Client: The target is L-rhamnose mutarotase from Actinomycetes: MPDPRDDRSETLAWRTRLLPGMEQEYTRVHRRIPEPVADALRAAGVVRWRIWRDGITLFHAIETTDGMAEMGRRMALRGAVDPEWDELIATMVDAAEGSYGSLPLVWGMDARRQFDGGSTAGSD

The starting nanobody is: QLQLVESGGGLVQAGGSLRLSCTASGSVFAQGWFRQGPGKEREFVAYILAISGITYYADSVKGRFTISRDNAKNTLYLQMNSLKSEDTAVYYCAAKQGYYSPDPVWGKGTRVTVSS

Predicted complex (target, then binder):
Amino acid sequence: MPDPRDDRSETLAWRTRLLPGMEQEYTRVHRRIPEPVADALRAAGVVRWRIWRDGITLFHAIETTDGMAEMGRRMALRGAVDPEWDELIATMVDAAEGSYGSLPLVWGMDARRQFDGGSTAGSD
Amino acid sequence: QLQLVESGGGLVQAGGSLRLSCTASGSVFAQGWFRQGPGKEREFVAYILAISGITYYADSVKGRFTISRDNAKNTLYLQMNSLKSEDTAVYYCAAKQGYYSPDPVWGKGTRVTVSS
């Protein structure tokens, strides 16, 4: 049975990389991000964002109400909320395009069904 | 929507120089250059943060290419020196309007051909 409160929620898996040696500093500053940044992300449609780290590789799971494209458009229209924060994080991550990218979904399941990689996870 | 307009591509002999330009229609967090050679995947060239001016370069271009930005003109530059045939590619300007904007905006590209 679909969850009527979550009919357009989307989850994205995303992989990014740290510059070597930035592992501990990245973890330290992400214990809490600036509240105006968090507020802007929520207003753009972020429901949940979690980050795991394996060495210098970061794995993100991002759940949004209207999809990552719409969240990105809203953030772009708002512009930089905390430029010093953006600059700080940019010094820790590998800026090269080939260092990260979105991950295709292969398979998923929840309590009611399984999904293949051709559908939006959690949507009904 | 942010627009990016590149210019400065052309034909140049190996060992020569070119300067690429990319003007953005609005504020950017970061701007950079990527390139795609014949039969190759698009690859990172150089990137600059708009406020601090901190730069990043691919290993293949370090010492030969210099990225810079004129913030008053909202224009990104790539000075390419000591060009090699391997630098032949379409060069794309890319920009992000903030760290959390997930997709860069891309220009249409400008072609650089390095002849021997």

Consultant: Every structure and outcome here comes from comparing computed models, and none is measured.

Client: In the binder, Tyr56 hydrogen-bonds to the backbone of target Ala90 and touches Ala95, while Tyr99 rests against target Asp86 and Ile89. Should I worry that Y56I+Y99A might wreck binding?

Consultant: No, predicted binding is about the same, and the starting design stays the reference. Binder Ile56 has no lasting contact, but Ala99 keeps both partners and the backbone hydrogen bond that Tyr99 makes to target Asp86. Neither ring seems essential in this design.

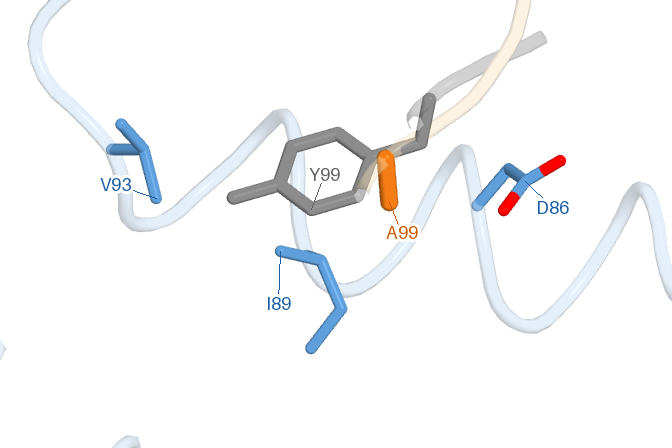
Y99A is shown with the old side chain gray, the new one orange, and target Asp86, Ile89 and Val93 blue. Throughout, dashed lines are the polar contacts of just the one model drawn; the description keeps to bonds found in a majority of the models.

Client: Binder Phe29 lies against target Asp86 and Ala90. Where does the F29K variant stand relative to the reference?

Consultant: Far behind it in predicted binding. The variant has no reliable placement on the target, so its contacts are unknown. Lysine might look suited to a nearby aspartate, but the ring's broad nonpolar face probably matters more.

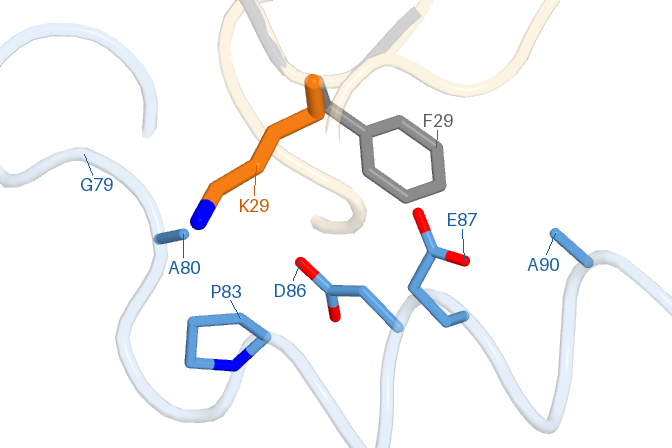
F29K is laid onto the reference pose near target Asp86, Glu87 and Ala90.

Client: Binder Ile51 touches target Glu87. Should the I51K variant bind worse than the reference?

Consultant: Yes, it is expected to bind worse. Its position is too uncertain to tell whether the lysine reaches the glutamate. Possibly the isoleucine offers nonpolar contact that an opposite charge cannot replace.

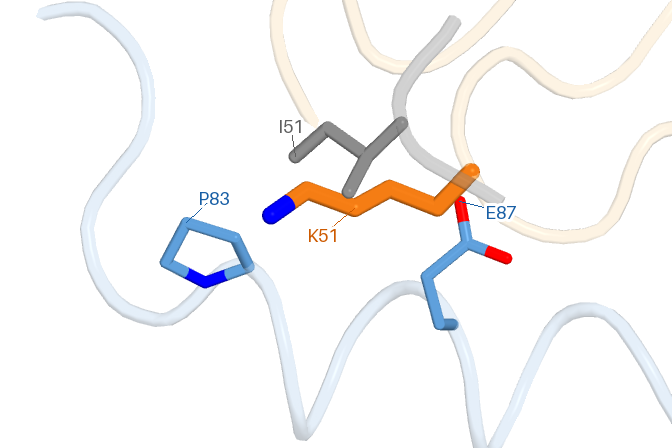
I51K appears beside target Pro83 and Glu87.

Client: Explain briefly how F29R changes binding, given that it removes the binder's ring from target Asp86 and Ala90.

Consultant: It sharply erodes predicted binding, and no trustworthy arrangement emerges. Arginine fares like lysine, which suggests that a long, charged side chain is a poor substitute for this phenylalanine.

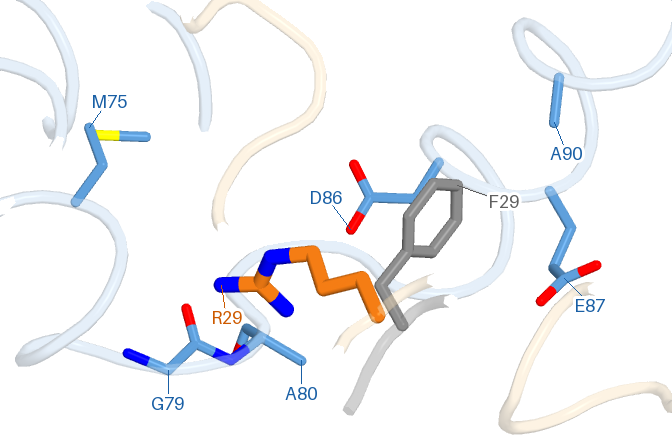
F29R is shown with target residues including Asp86, Glu87 and Ala90.

Client: Suppose I introduce I51L, where the binder's isoleucine meets target Glu87. What happens to binding?

Consultant: Predicted binding increases greatly, and this variant becomes the reference. The binder shifts, and its Leu51 lies against target Pro83, Glu84 and Glu87, with a backbone hydrogen bond to Glu87. Leucine is the same size as isoleucine but branches farther from the backbone, which probably fits the start of this target helix better.

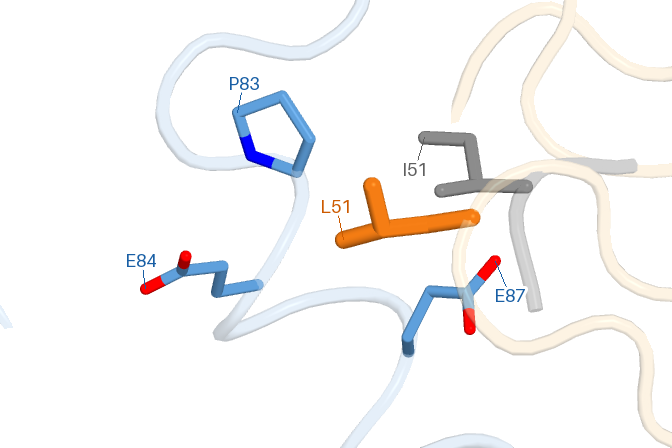
I51L is drawn with target Pro83, Glu84 and Glu87.

Client: Binder Ala30 has no consistent contact with the target. Does A30R make the binder stick better?

Consultant: Yes, it improves modelled binding, so the reference now carries I51L+A30R. Binder Arg30 only grazes target Ala90 and Ala95. Elsewhere, binder Pro102 gains contact with target Arg73, while binder Ser101 loses a hydrogen bond to the backbone of target Ala76. These small changes do not clearly explain the gain.

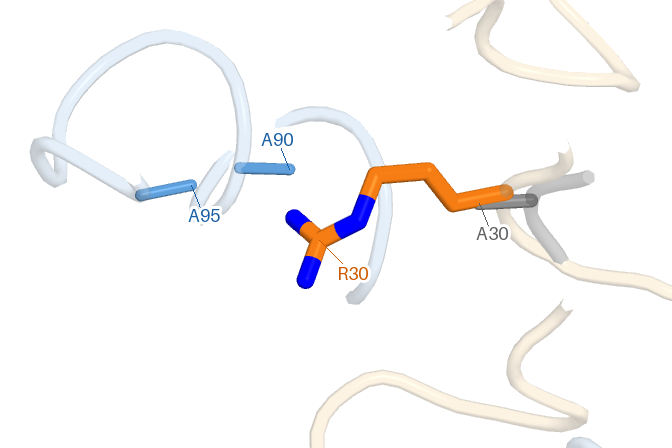
A30R appears with target Ala90 and Ala95.

Client: Binder Phe29 now covers target Asp86, Glu87 and Ala90. I'm worried F29V might wreck binding. Should I be?

Consultant: Yes, binding is predicted to worsen greatly. Valine reaches only target Asp86, and the binder moves. It picks up contacts along target Ala95 to Glu97, but its loop from Tyr100 to Pro102 loses contacts with target Met75, Ala76 and Arg73. Valine is probably too short to span the patch.

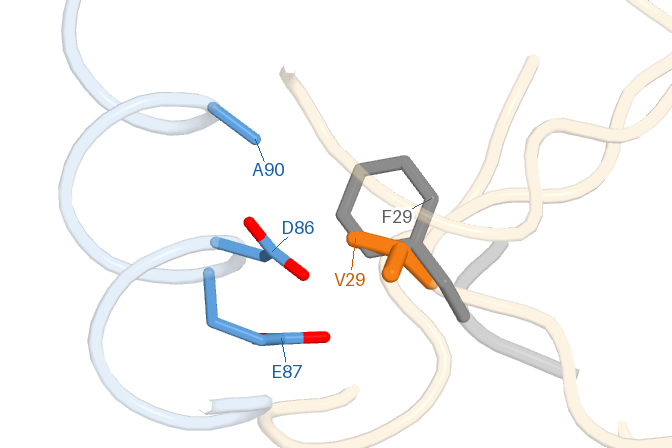
F29V is shown beside target Asp86, Glu87 and Ala90.

Client: Binder Leu51 sits against target Pro83, Glu84 and Glu87. Where does L51Y stand against the reference?

Consultant: Behind it, by prediction. Tyrosine keeps those partners and the backbone hydrogen bond, but binder Leu49 loses target Ala90, and binder Pro102 loses target Arg73. Accommodating the larger ring may loosen the fit elsewhere.

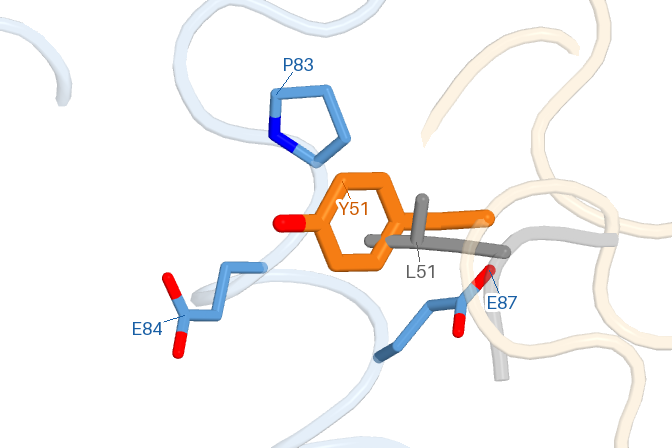
L51Y is drawn next to target Pro83, Glu84 and Glu87.

Client: F29L replaces the binder's ring over target Asp86, Glu87 and Ala90. Should this variant bind worse than the reference?

Consultant: Yes, computed binding is worse. Leucine touches the same residues, and binder Tyr99 gains target Val93, but binder Leu49 and Pro102 lose target Ala90 and Arg73, respectively. The cost is smaller than with valine, perhaps because leucine has the reach and lacks only the flat face.

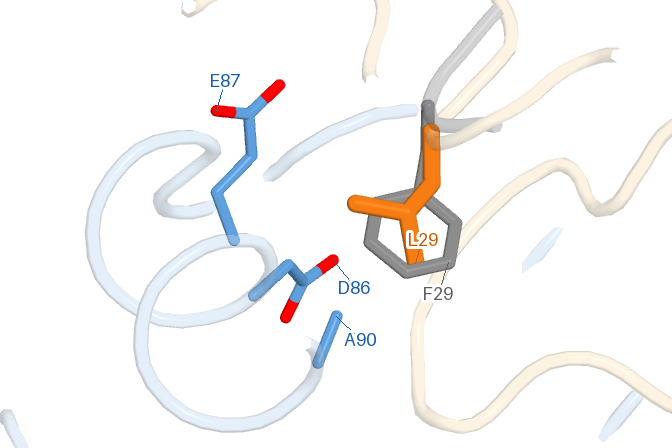
F29L appears with target Asp86, Glu87 and Ala90.

Client: How does F29W change binding at that same patch of target Asp86, Glu87 and Ala90?

Consultant: It severely erodes modelled binding. Tryptophan touches only target Ala90, and the binder shifts. Binder Ala50 and Leu51 lose their backbone hydrogen bonds to target Glu87, and Leu51 also leaves target Glu84. Being aromatic is apparently not enough, as the larger ring seems to displace the neighboring loop.

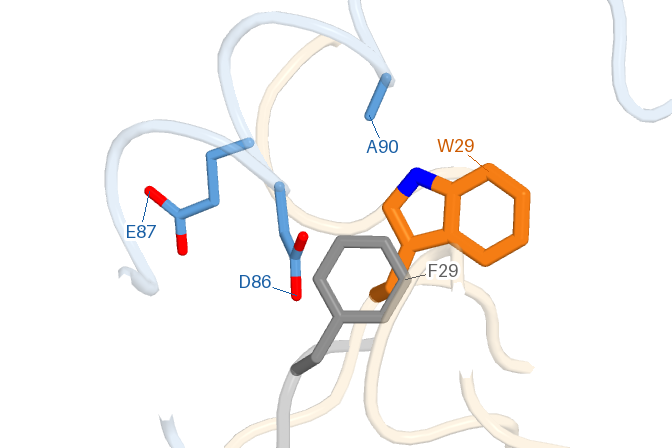
F29W is shown with target Asp86, Glu87 and Ala90.

Client: What happens if I introduce L51K, where the binder's leucine touches target Pro83, Glu84 and Glu87?

Consultant: Expected binding decreases. Lysine keeps the same partners and the backbone hydrogen bond, so the contacts do not explain the drop. No salt bridge appears despite the nearby glutamates, and partly burying an unpaired charge may be the cost.

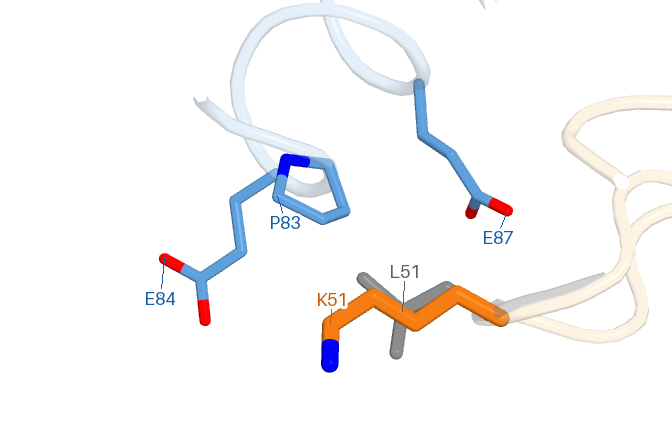
L51K is drawn beside target Pro83, Glu84 and Glu87.

Client: Binder Arg30 brushes target Ala90 and Ala95, and binder Pro102 rests on target Gly72 and Arg73. Does R30G+P102L make the binder stick better?

Consultant: No, it makes predicted binding much worse, with no dependable placement from which to read contacts. Glycine might loosen the binder loop carrying Phe29, but the edits come together, so neither can be blamed alone.

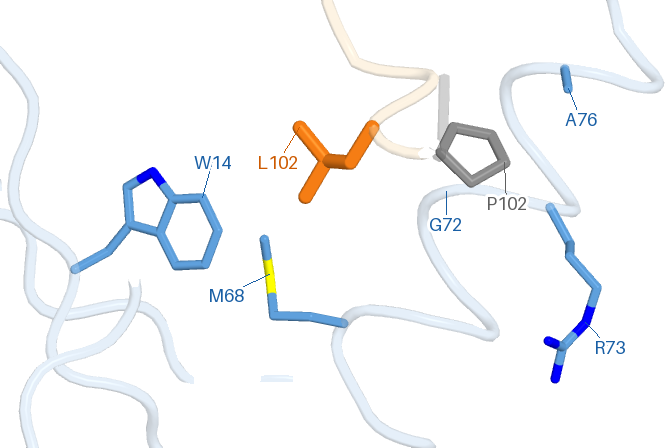
P102L is laid onto the reference pose near target Met68, Gly72 and Arg73.

Client: Binder Ser52 hydrogen-bonds to target Glu87 through both backbone and side chain, and binder Pro102 meets target Gly72 and Arg73. Should I worry about S52N+P102E?

Consultant: Yes, binding is predicted to fall steeply. Binder Asn52 keeps the bonding to target Glu87 and also presses against it. Binder Glu102 keeps its neighbors, adding a bond between its backbone and that of target Gly72 and a salt bridge to target Arg73. These contacts do not explain the loss, though stripping water from polar groups can cost more than new bonds repay.

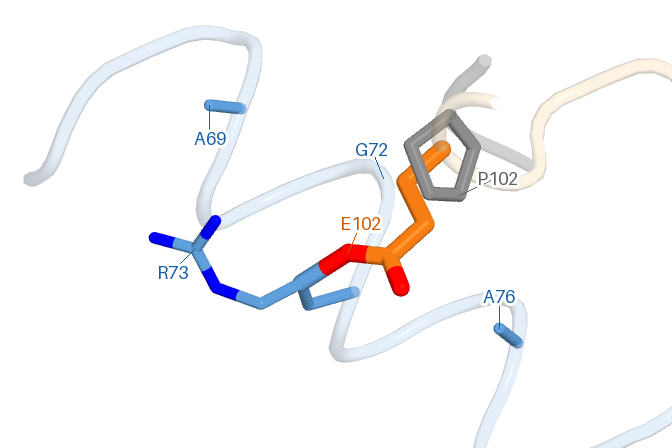
P102E appears with target Ala69, Gly72, Arg73 and Ala76.

Client: S52Y alone replaces the binder serine that bonds to target Glu87. Where does that variant stand?

Consultant: Far behind the reference in the predictions, and without a settled position on the target. Tyrosine also has a hydroxyl, but its bulky ring probably holds it too far out to reproduce serine's short hydrogen bond.

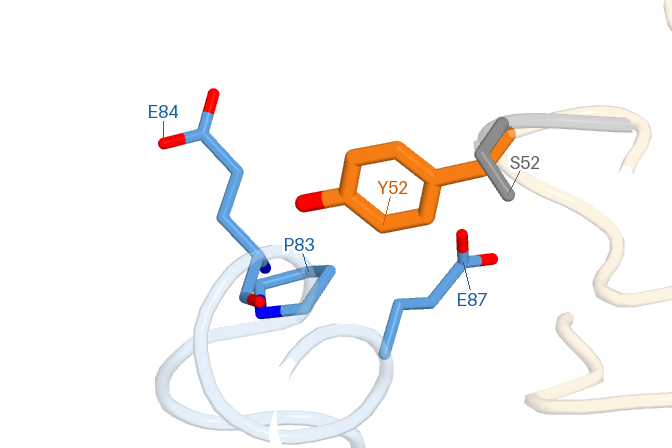
S52Y is laid onto the reference pose beside target Pro83, Glu84 and Glu87.

Client: Binder Tyr99 touches target Asp86 and Ile89, and its backbone bonds to Asp86. Should Y99K bind worse than the reference?

Consultant: Yes, it is expected to bind far worse, and its placement is unreliable. Since alanine is tolerated here in an earlier paired variant, losing the ring is unlikely to be the whole cause. A charge beside the nonpolar target Ile89 may be the problem.

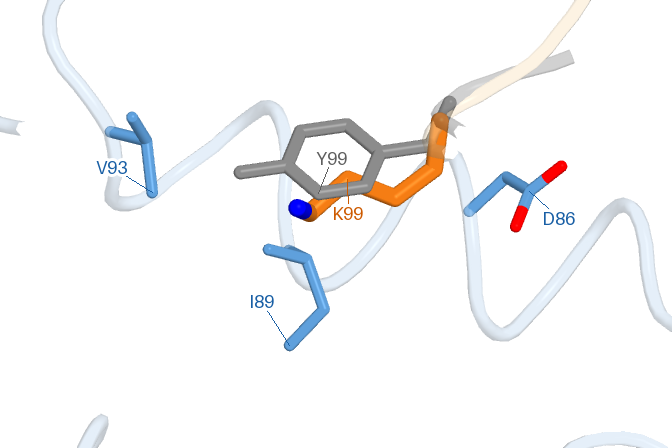
Y99K is shown with target Asp86, Ile89 and Val93.

Client: Binder Ala50 bonds through its backbone to target Glu87, and binder Pro102 touches target Gly72 and Arg73. How does A50V+P102L change binding?

Consultant: It boosts predicted binding, and both edits join the reference. Binder Val50 keeps the backbone bond, while binder Leu102 settles against target Met68, Met71 and Gly72. Leucine plausibly suits those nonpolar methionines, but neither edit is isolated. P102L also appears in the much poorer variant with R30G, so the accompanying edit matters.

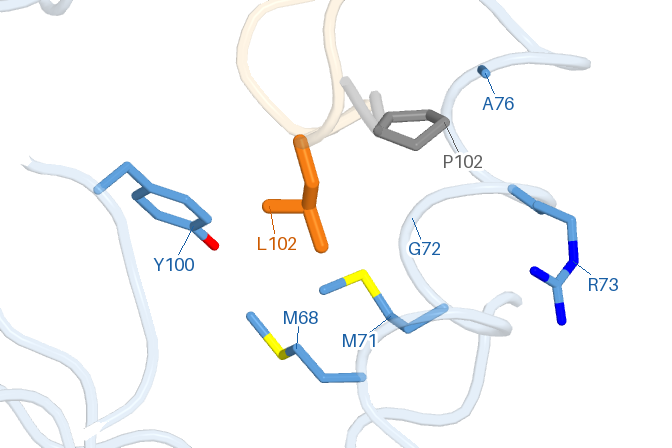
P102L is drawn with target residues including Met68, Met71 and Gly72.

Client: Binder Leu51 touches target Pro83, Glu84 and Glu87. Binder Tyr100 nestles among target Val37, Leu41, Trp49 and Met75 and hydrogen-bonds to Trp85. What happens with L51R+Y100Q?

Consultant: Computed binding decreases greatly, even though binder Arg51 forms a salt bridge with target Glu84. Binder Gln100 touches target Leu41, Met71 and Met75 but loses Val37, Trp49 and the bond to Trp85. Binder Gln97 and Ser101 also leave target Ala76. An underfilled hydrophobic pocket is a likely cause, although the arginine may contribute.

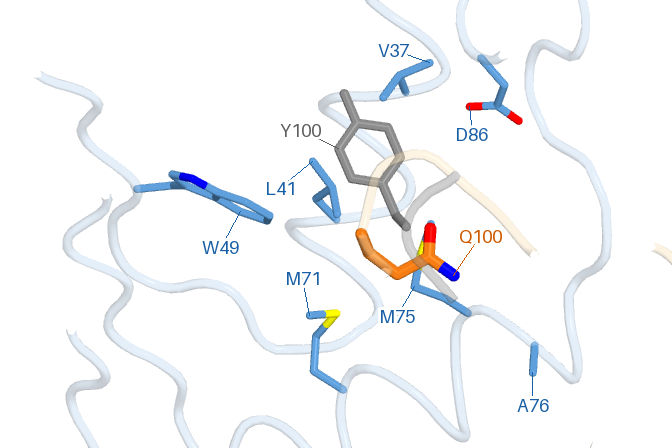
Y100Q appears among target residues including Val37, Leu41, Trp49 and Met75.

Client: Does Y99P make the binder stick better, where its tyrosine meets target Asp86 and Ile89 and its backbone bonds to Asp86?

Consultant: No, it makes modelled binding far worse. Proline touches both residues, but the hydrogen bond is gone. Binder Tyr100 and Ser101 lose target Met75 and Ala76, respectively, and binder Leu102 trades target Gly72 for Trp14. Unlike alanine, proline has no backbone NH to donate, and its rigidity probably distorts the loop too.

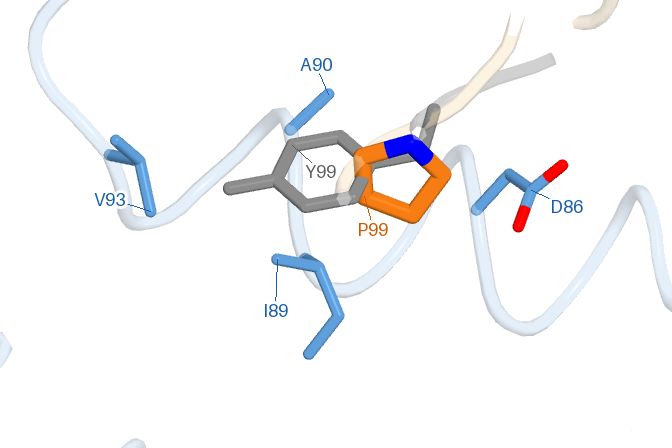
Y99P is shown beside target Asp86, Ile89, Ala90 and Val93.

Client: Which design comes out best overall?

Consultant: The one carrying A30R+A50V+I51L+P102L, which is predicted to bind far better than the start and has a confidently modelled interface: QLQLVESGGGLVQAGGSLRLSCTASGSVFRQGWFRQGPGKEREFVAYILVLSGITYYADSVKGRFTISRDNAKNTLYLQMNSLKSEDTAVYYCAAKQGYYSLDPVWGKGTRVTVSS

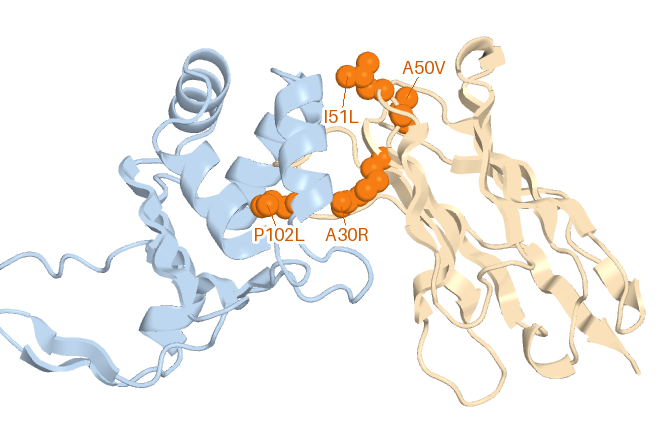
The whole final complex shows the target in pale blue, the binder in pale orange and the side chains that differ from the start as orange spheres.

Client: What does this target want from a binder?

Consultant: The predictions favor well-fitted nonpolar side chains along the target helix from Pro83 to Ala90, despite its acidic residues. On the binder, that means phenylalanine at 29 and leucine at 51. Hydrogen bonds come from a small serine at 52 and the backbone of 50 to 52, all facing target Glu87, and from the backbone of 99, facing target Asp86.

They also favor binder Tyr100 in the hydrophobic pocket and Leu102 by the methionines, together with Val50, though that evidence comes from paired edits. Binder Arg30 helps for unclear reasons.

They argue against smaller or larger replacements at binder position 29, aromatic bulk at 51 or 52, proline at 99, and positive charges at 29, 51 or 99, however inviting the target's nearby acids look.